A minibinder against a bacterial antitoxin domain

The target was the antitoxin Xre/MbcA/ParS-like toxin-binding domain-containing protein.

Target sequence: MACRIMPSGTMHTGSSPMENIKELTKFMGGRSVVGTPKSDFEFIKIIRNGLPSKVIGCVVNSSAISEDVITNSLRIAKRTAARRKATATKLKPAESELIYRFSKVLVTATAILGDRDKARAWLLTENRALYGNRPIELLDTAIGFEDVKDVLYRIEYGVYS

Starting binder sequence: DEEAAKILYEKKKAAIEKLKKAPTNEDYDAALKELEETYEQAYALYKEGGKPYKDLLQEVDADLVIARLKRDERKEQEQ

Modelled complex:
Amino acid sequence: MACRIMPSGTMHTGSSPMENIKELTKFMGGRSVVGTPKSDFEFIKIIRNGLPSKVIGCVVNSSAISEDVITNSLRIAKRTAARRKATATKLKPAESELIYRFSKVLVTATAILGDRDKARAWLLTENRALYGNRPIELLDTAIGFEDVKDVLYRIEYGVYS
Amino acid sequence: DEEAAKILYEKKKAAIEKLKKAPTNEDYDAALKELEETYEQAYALYKEGGKPYKDLLQEVDADLVIARLKRDERKEQEQ
Repeated sequence: MACRIMPSGTMHTGSSPMENIKELTKFMGGRSVVGTPKSDFEFIKIIRNGLPSKVIGCVVNSSAISEDVITNSLRIAKRTAARRKATATKLKPAESELIYRFSKVLVTATAILGDRDKARAWLLTENRALYGNRPIELLDTAIGFEDVKDVLYRIEYGVYS
Repeated sequence: DEEAAKILYEKKKAAIEKLKKAPTNEDYDAALKELEETYEQAYALYKEGGKPYKDLLQEVDADLVIARLKRDERKEQEQ
């Protein structure tokens, strides 16, 4: 099942890139995939119910990062992902959480860095400020996810000061 | 330790002031190299001393990302 391609925005910010739920929804495949959550709390409920397996294709298209890179980095077994797509079953909540973290980080980095190519490169490049890891590799744990968000926070609020 | 981190915070601030005031791309690139040197020193402290230097390293990393974005913008304006 092919995912609808979502256009990526060039530089735009709402109030805060960390809170841009509309861009996150669009990135992940829109209403048919994630509904119309209006808050992080509503997103939590959707994740707990499990995302449709087509979300994987949606984030591949929106990010231009291959499925192999995404699933390997998030530690989602390739056979599991293929089986869920073949049977049209929902992802488990844990798998859905990992796709959410990936999507949130890339959408946030896009808003902060000004374009998707720069955000993708940042996400895939080893960063000494993140223990020498690529940011995408840290998203499989809550601690790693928080560290990645902290770095993005510093870039967002960092000024020449 | 705490004194070494303070020295690097001041070095970062000095490099940033030079970046803000750089009249030419050559002056900008020179200041950017000073910030890159500060990053390498912050990484060395973090690698040897661990968590107490994490904030310093992440702050310099963020400043470096911003400085490189602005360098790209300056080059675009040269045509």

All structures and outcomes here were computed, and none was measured in an experiment.

The first mutant combined E40I and A67D in the binder and gave a predicted loss. E40, on the binder's second helix, had formed a salt bridge with target R128, which isoleucine cannot do. A67, on the third helix, had only grazed target Y160. The mutant could not be placed reliably on the target.

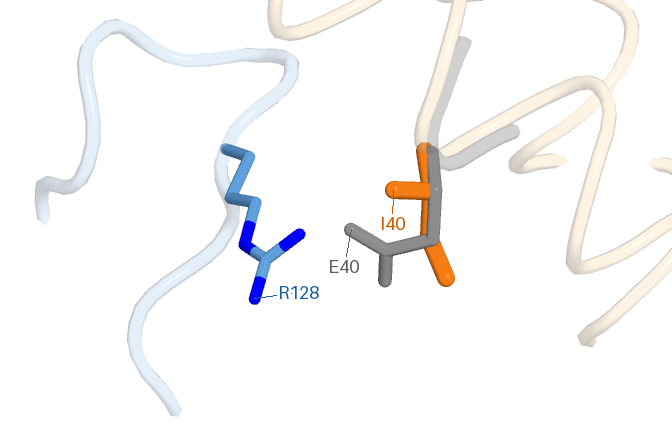
E40I beside target R128, overlaid on the earlier pose, with the old side chain gray, the new one orange and target residues blue. The close-ups each come from a single predicted structure, whose polar contacts are dashed; the description keeps to bonds found in a majority of the models.

Q58N with L69R also led to a predicted loss. On the third helix, Q58 had hydrogen-bonded to target R154 and the backbone of target A129, while L69 lay against target L113 and K118. The binding mode became uncertain, perhaps because asparagine fell short or arginine brought positive charge near the lysine.

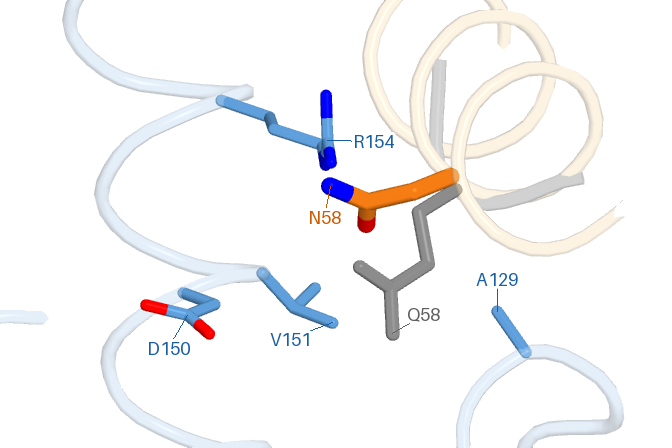
Q58N among target A129, D150, V151 and R154, overlaid on the earlier pose.

Pairing K20M with Y39D produced a predicted loss. K20, on the first helix, had rested against target Y160, and Y39, on the second, against target R128. No dependable complex emerged. Aspartate complements arginine in charge, but may have been a poor substitute for a broad ring.

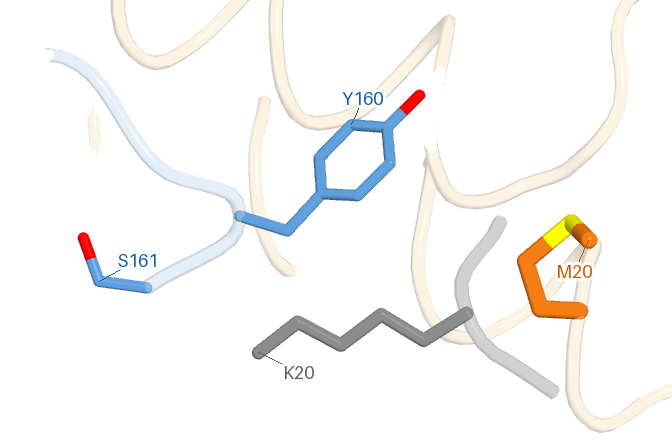
K20M near target Y160 and S161, overlaid on the earlier pose.

For Y43R with A62L, the result was a predicted loss. Y43 had also lain against target R128, and A62 sat against target R154 and I155. Charge repulsion at the first site or crowding at the second could explain why the pose became unreliable.

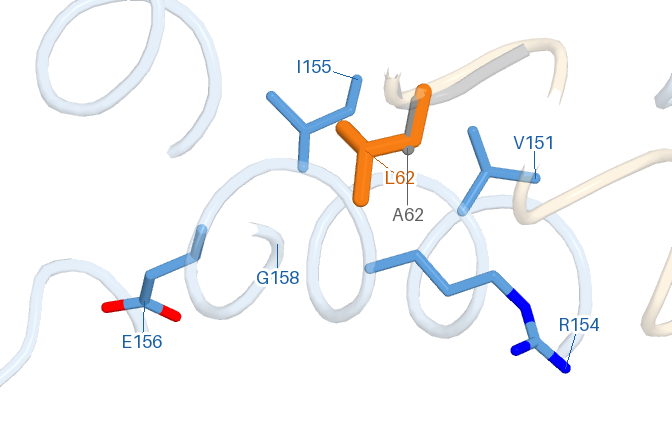
A62L near target V151, R154 and I155, overlaid on the earlier pose.

E40M and D72S together brought a predicted loss, with no trustworthy pose. Methionine gave up the charge that paired with target R128, and serine replaced an aspartate at the fringe of target K118. Both mutations thus removed an acid near a basic target residue.

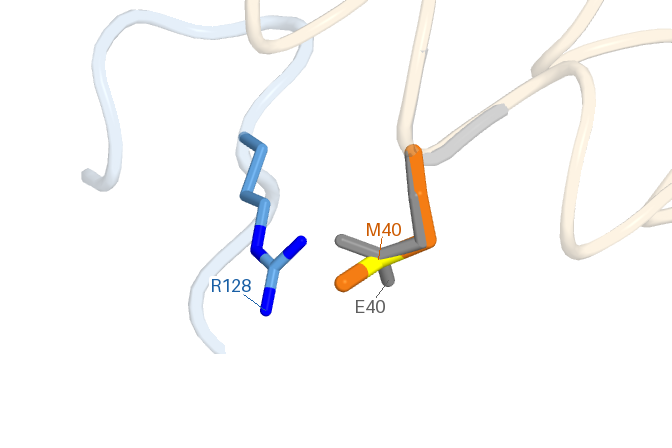
E40M beside target R128, overlaid on the earlier pose.

The K20D and Y43F mutant showed a predicted loss. Aspartate shortened the side chain beside target Y160 and reversed its charge, while phenylalanine kept the ring beside target R128 but lacked the hydroxyl. With the placement uncertain, the contacts did not reveal which mattered.

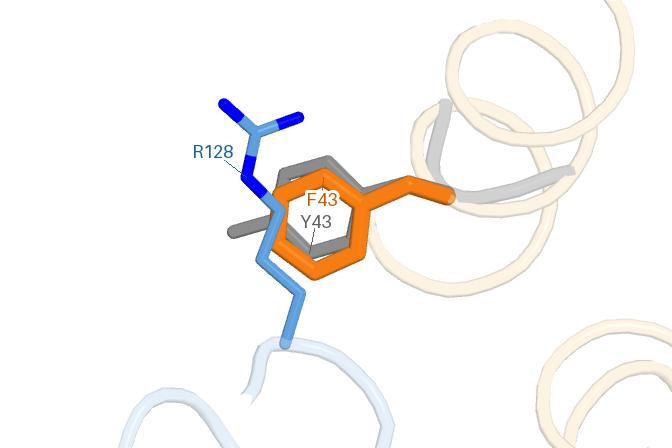
Y43F beside target R128, overlaid on the earlier pose.

D61V with K70M registered a predicted loss. These third-helix residues had touched target A129 and Y160, respectively. Making both nonpolar left no convincing complex, so added hydrophobicity was apparently not enough.

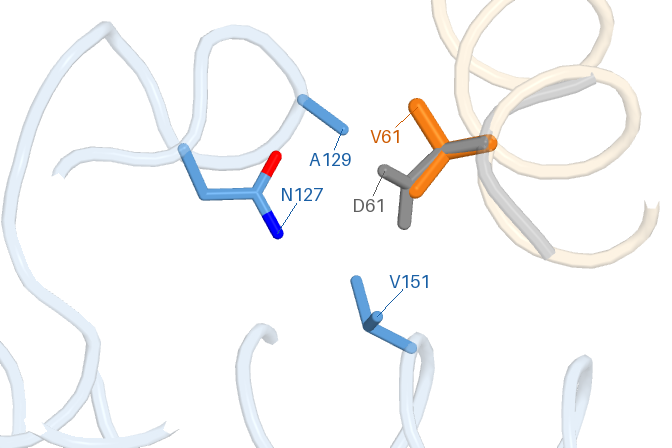
D61V near target N127, A129 and V151, overlaid on the earlier pose.

Combining D61Y with E73S gave a large predicted gain. Whereas aspartate had touched only target A129, tyrosine lay against target N127, A129 and V151 and hydrogen-bonded to target W122 and N127. A ring with a polar tip seemed to suit this partly nonpolar site. Position 73 had no lasting contact before or after, so tyrosine was the likelier cause, though it was not tested alone.

Elsewhere, binder Y39 gained a hydrogen bond to the backbone of target A129, Q58 replaced K54 in hydrogen-bonding to target Y131, and L69 lost contact with target K118. This mutant became the best design so far, and both mutations were carried forward.

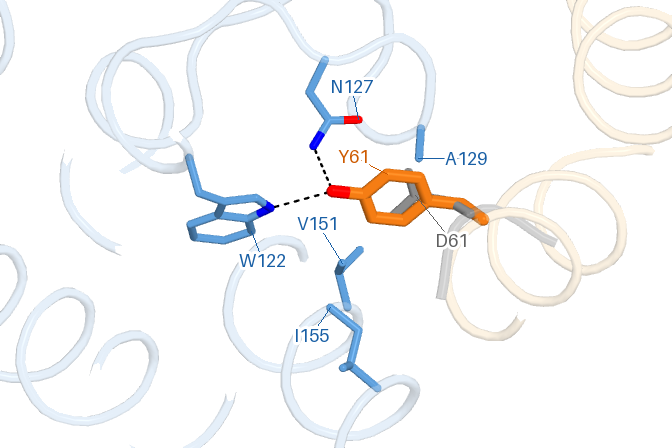
D61Y among target W122, N127, A129, V151 and I155.

On that background, Y39N with A62W caused a large predicted loss. Asparagine removed the ring that had met target R128 and A129, and tryptophan demanded far more room than alanine beside target R154 and I155. Either might account for the lack of a reliable pose.

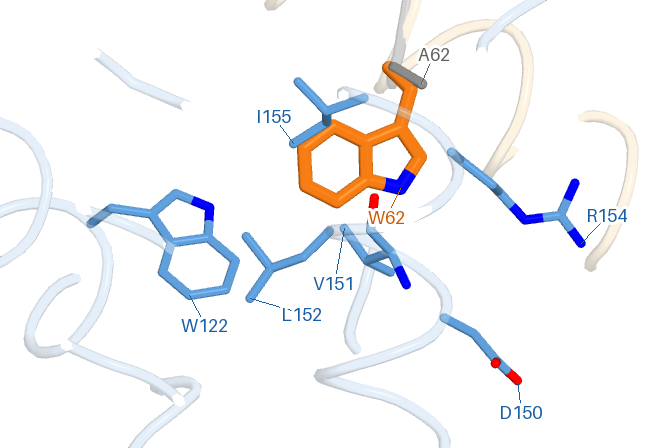
A62W near target W122, V151, R154 and I155, overlaid on the earlier pose.

A large predicted loss followed from Y61M with I66R. Methionine could not reproduce tyrosine's hydrogen bonds to target W122 and N127, and arginine put a charge where isoleucine had met nonpolar target I155. The binder's position on the target became doubtful.

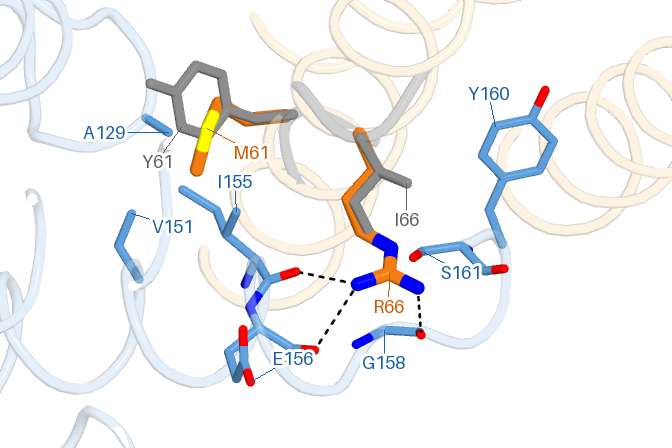
I66R and Y61M with target A129, V151, I155, G158 and Y160.

E40R with K54Q incurred a large predicted loss, and the arrangement of the complex was unresolved. E40 had formed a salt bridge with target R128, and K54, on the third helix, with target D147. Neither replacement could keep its pairing, and the new arginine may have repelled R128.

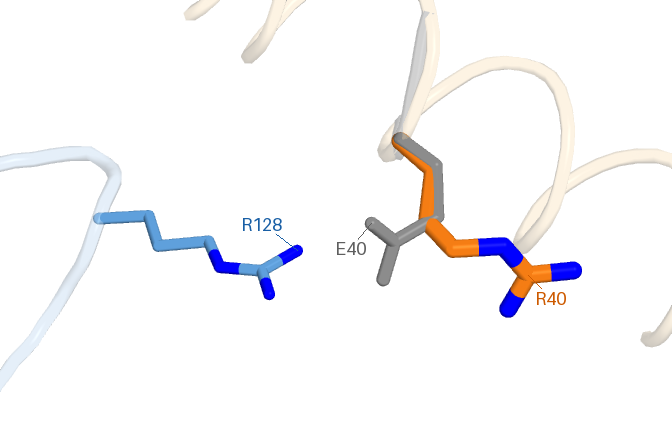
E40R beside target R128, overlaid on the earlier pose.

Q58R with D63N yielded a large predicted gain. Arginine kept glutamine's hydrogen bond to the backbone of target A129 and its contact with target V151 and R154. It gave up hydrogen bonds to target Y131 and R154 but formed salt bridges with target D147 and D150, suggesting that a long, positive side chain suited this acidic patch. N63 only brushed target G158, although its contribution was not isolated.

Meanwhile, binder K54 lost its salt bridge to target D147, Y46 its contact with target Y131, and Y39 its hydrogen bond to target A129. Both mutations were kept in what was now the best design so far.

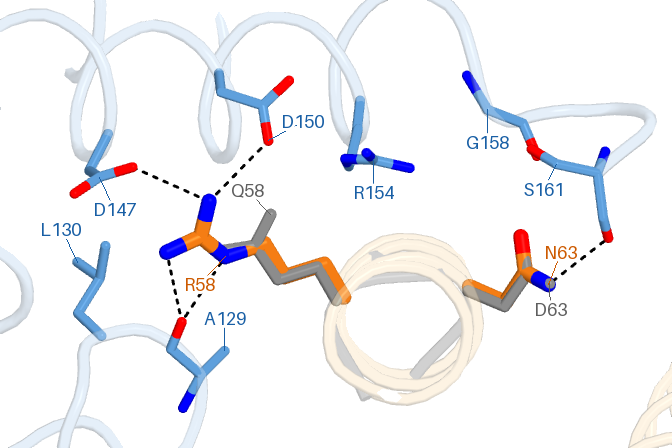
Q58R and D63N with target A129, D147, D150, R154 and G158.

E26K with E59D left predicted binding about the same. Position 26, on the second helix, made no steady contact in either form. On the third helix, the shorter D59 reduced a salt bridge with target R154 to a glancing contact, apparently at little cost. Neither mutation was kept.

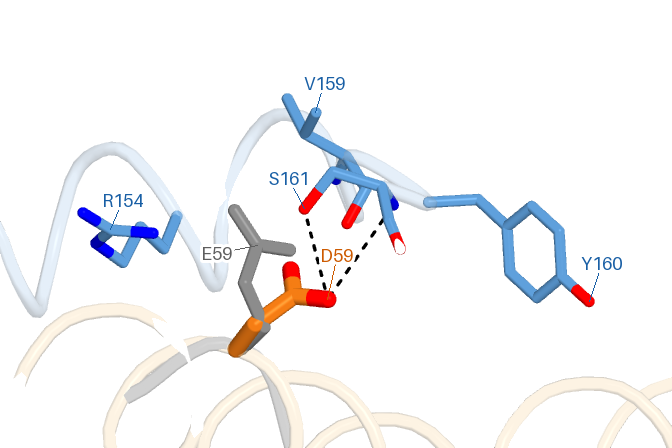
E59D near target R154, V159, Y160 and S161.

L19M with E59D likewise made no real predicted difference and was set aside. Position 19, on the first helix, stayed out of steady contact. This time D59 retained the salt bridge to target R154, so similar outcomes arose with and without that pairing.

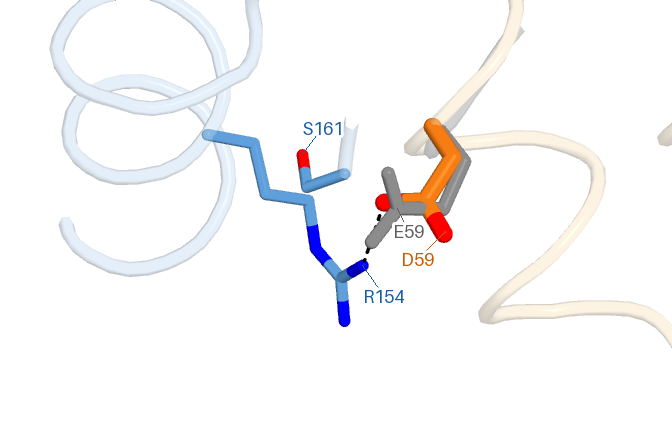
E59D near target R154 and S161.

The predicted effect of D55E with I66V was neutral. E55 only skimmed target R154, where aspartate had made a salt bridge. Valine preserved isoleucine's contacts with target I155 and G158 and added V159, while binder K54 regained a hydrogen bond to target Y131. These shifts may have balanced out, and the best design so far stood.

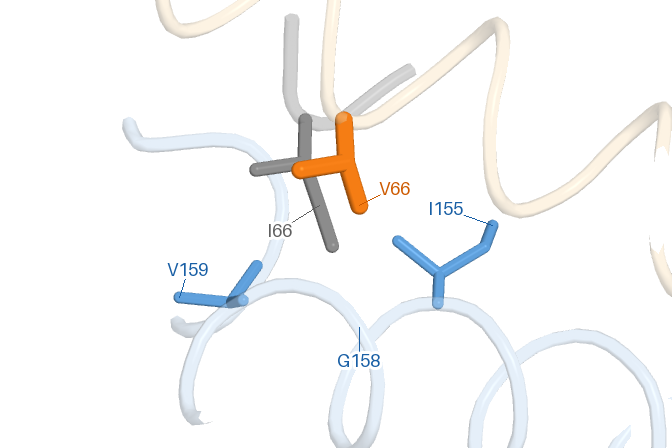
I66V against target I155, G158 and V159.

E40I with Y43F suffered a large predicted loss and had no credible pose. Both residues had engaged target R128, and the mutations stripped away a carboxylate and a hydroxyl. Every mutant that replaced E40 had fared worse, consistent with a need for its charge, though each carried another mutation.

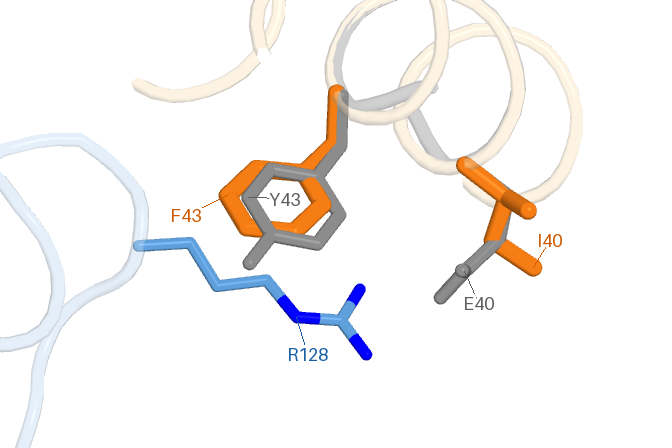
Y43F and E40I beside target R128, overlaid on the earlier pose.

Y39R with E59D resulted in a large predicted loss. The binder adopted a different pose, in which R39 hydrogen-bonded to the backbone of target G158 and S161, and D59 left target R154 to graze K118. Since E59D had been tolerated on this background, suspicion fell on Y39R, which removed the ring beside target R128 and may have repelled that arginine.

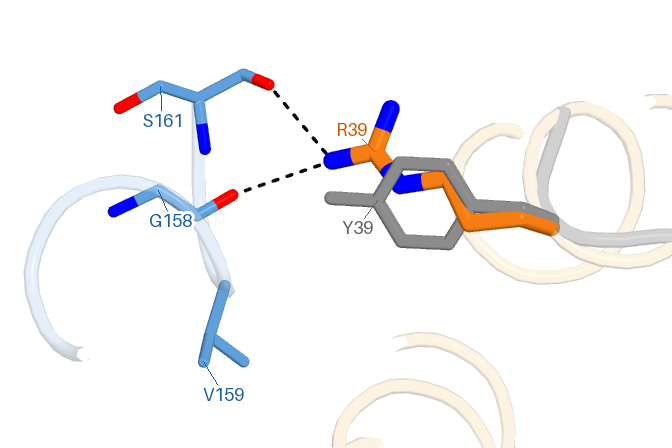
Y39R near target G158, V159 and S161, with the old binder overlaid on the new pose.

With R58W and Y61W came a large predicted loss. Tryptophan could not supply R58's salt bridges to target D147 and D150, or the hydroxyl that Y61 offered target W122 and N127. The bulky rings may also have crowded the interface, for which no firm model was obtained.

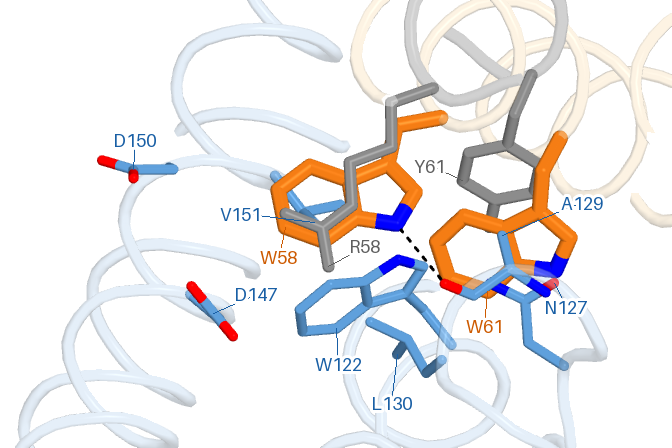
R58W and Y61W with target W122, N127, A129, D147, D150 and V151.

R58M with L69I gave a predicted loss. Methionine still lay against target D147, V151 and R154, but lacked the salt bridges and the hydrogen bond to the backbone of target A129. I69 only brushed target I112 and L113, where leucine had rested against L113 and K118. Binder K54 and Y46 recovered their contacts with target D147 and Y131, respectively, but this apparently did not compensate.

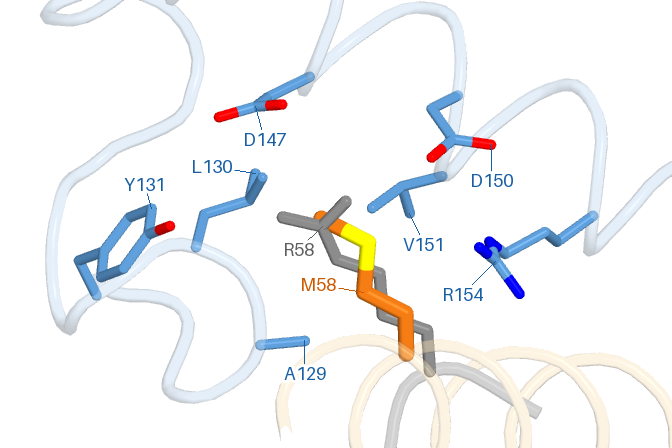
R58M among target A129, Y131, D147, D150, V151 and R154.

The best design overall carried Q58R, D61Y, D63N and E73S. It showed a large predicted gain over the start, with a confidently modelled interface.

Final binder sequence: DEEAAKILYEKKKAAIEKLKKAPTNEDYDAALKELEETYEQAYALYKEGGKPYKDLLREVYANLVIARLKRDSRKEQEQ

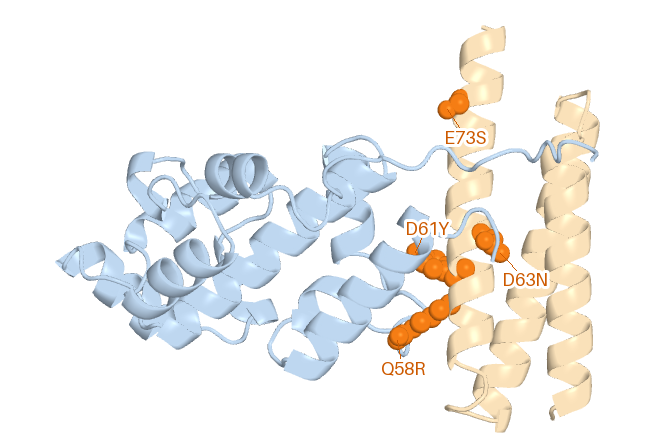
The final complex, with the target pale blue, the binder pale orange and side chains that differ from the start shown as orange spheres.

Because mutations came in pairs, preferences at single positions remain inferences. The predictions favor an interface centered on the binder's third helix, with arginine at 58 reaching target D147 and D150, and tyrosine at 61 covering target A129 and V151 while hydrogen-bonding to W122 and N127. They also favor keeping small A62 and nonpolar V65 and I66 against target I155, and L69 against target L113 and K118. On the second helix, they favor aromatic Y39 and Y43 and acidic E40 around target R128.

Either glutamate or aspartate appeared acceptable at binder positions 55 and 59 near target R154, as did valine at 66. The predictions argue against positive charge facing target R128, bulk at binder position 62, arginine at 66 or 69, and replacements at 58 or 61 that give up their polar contacts.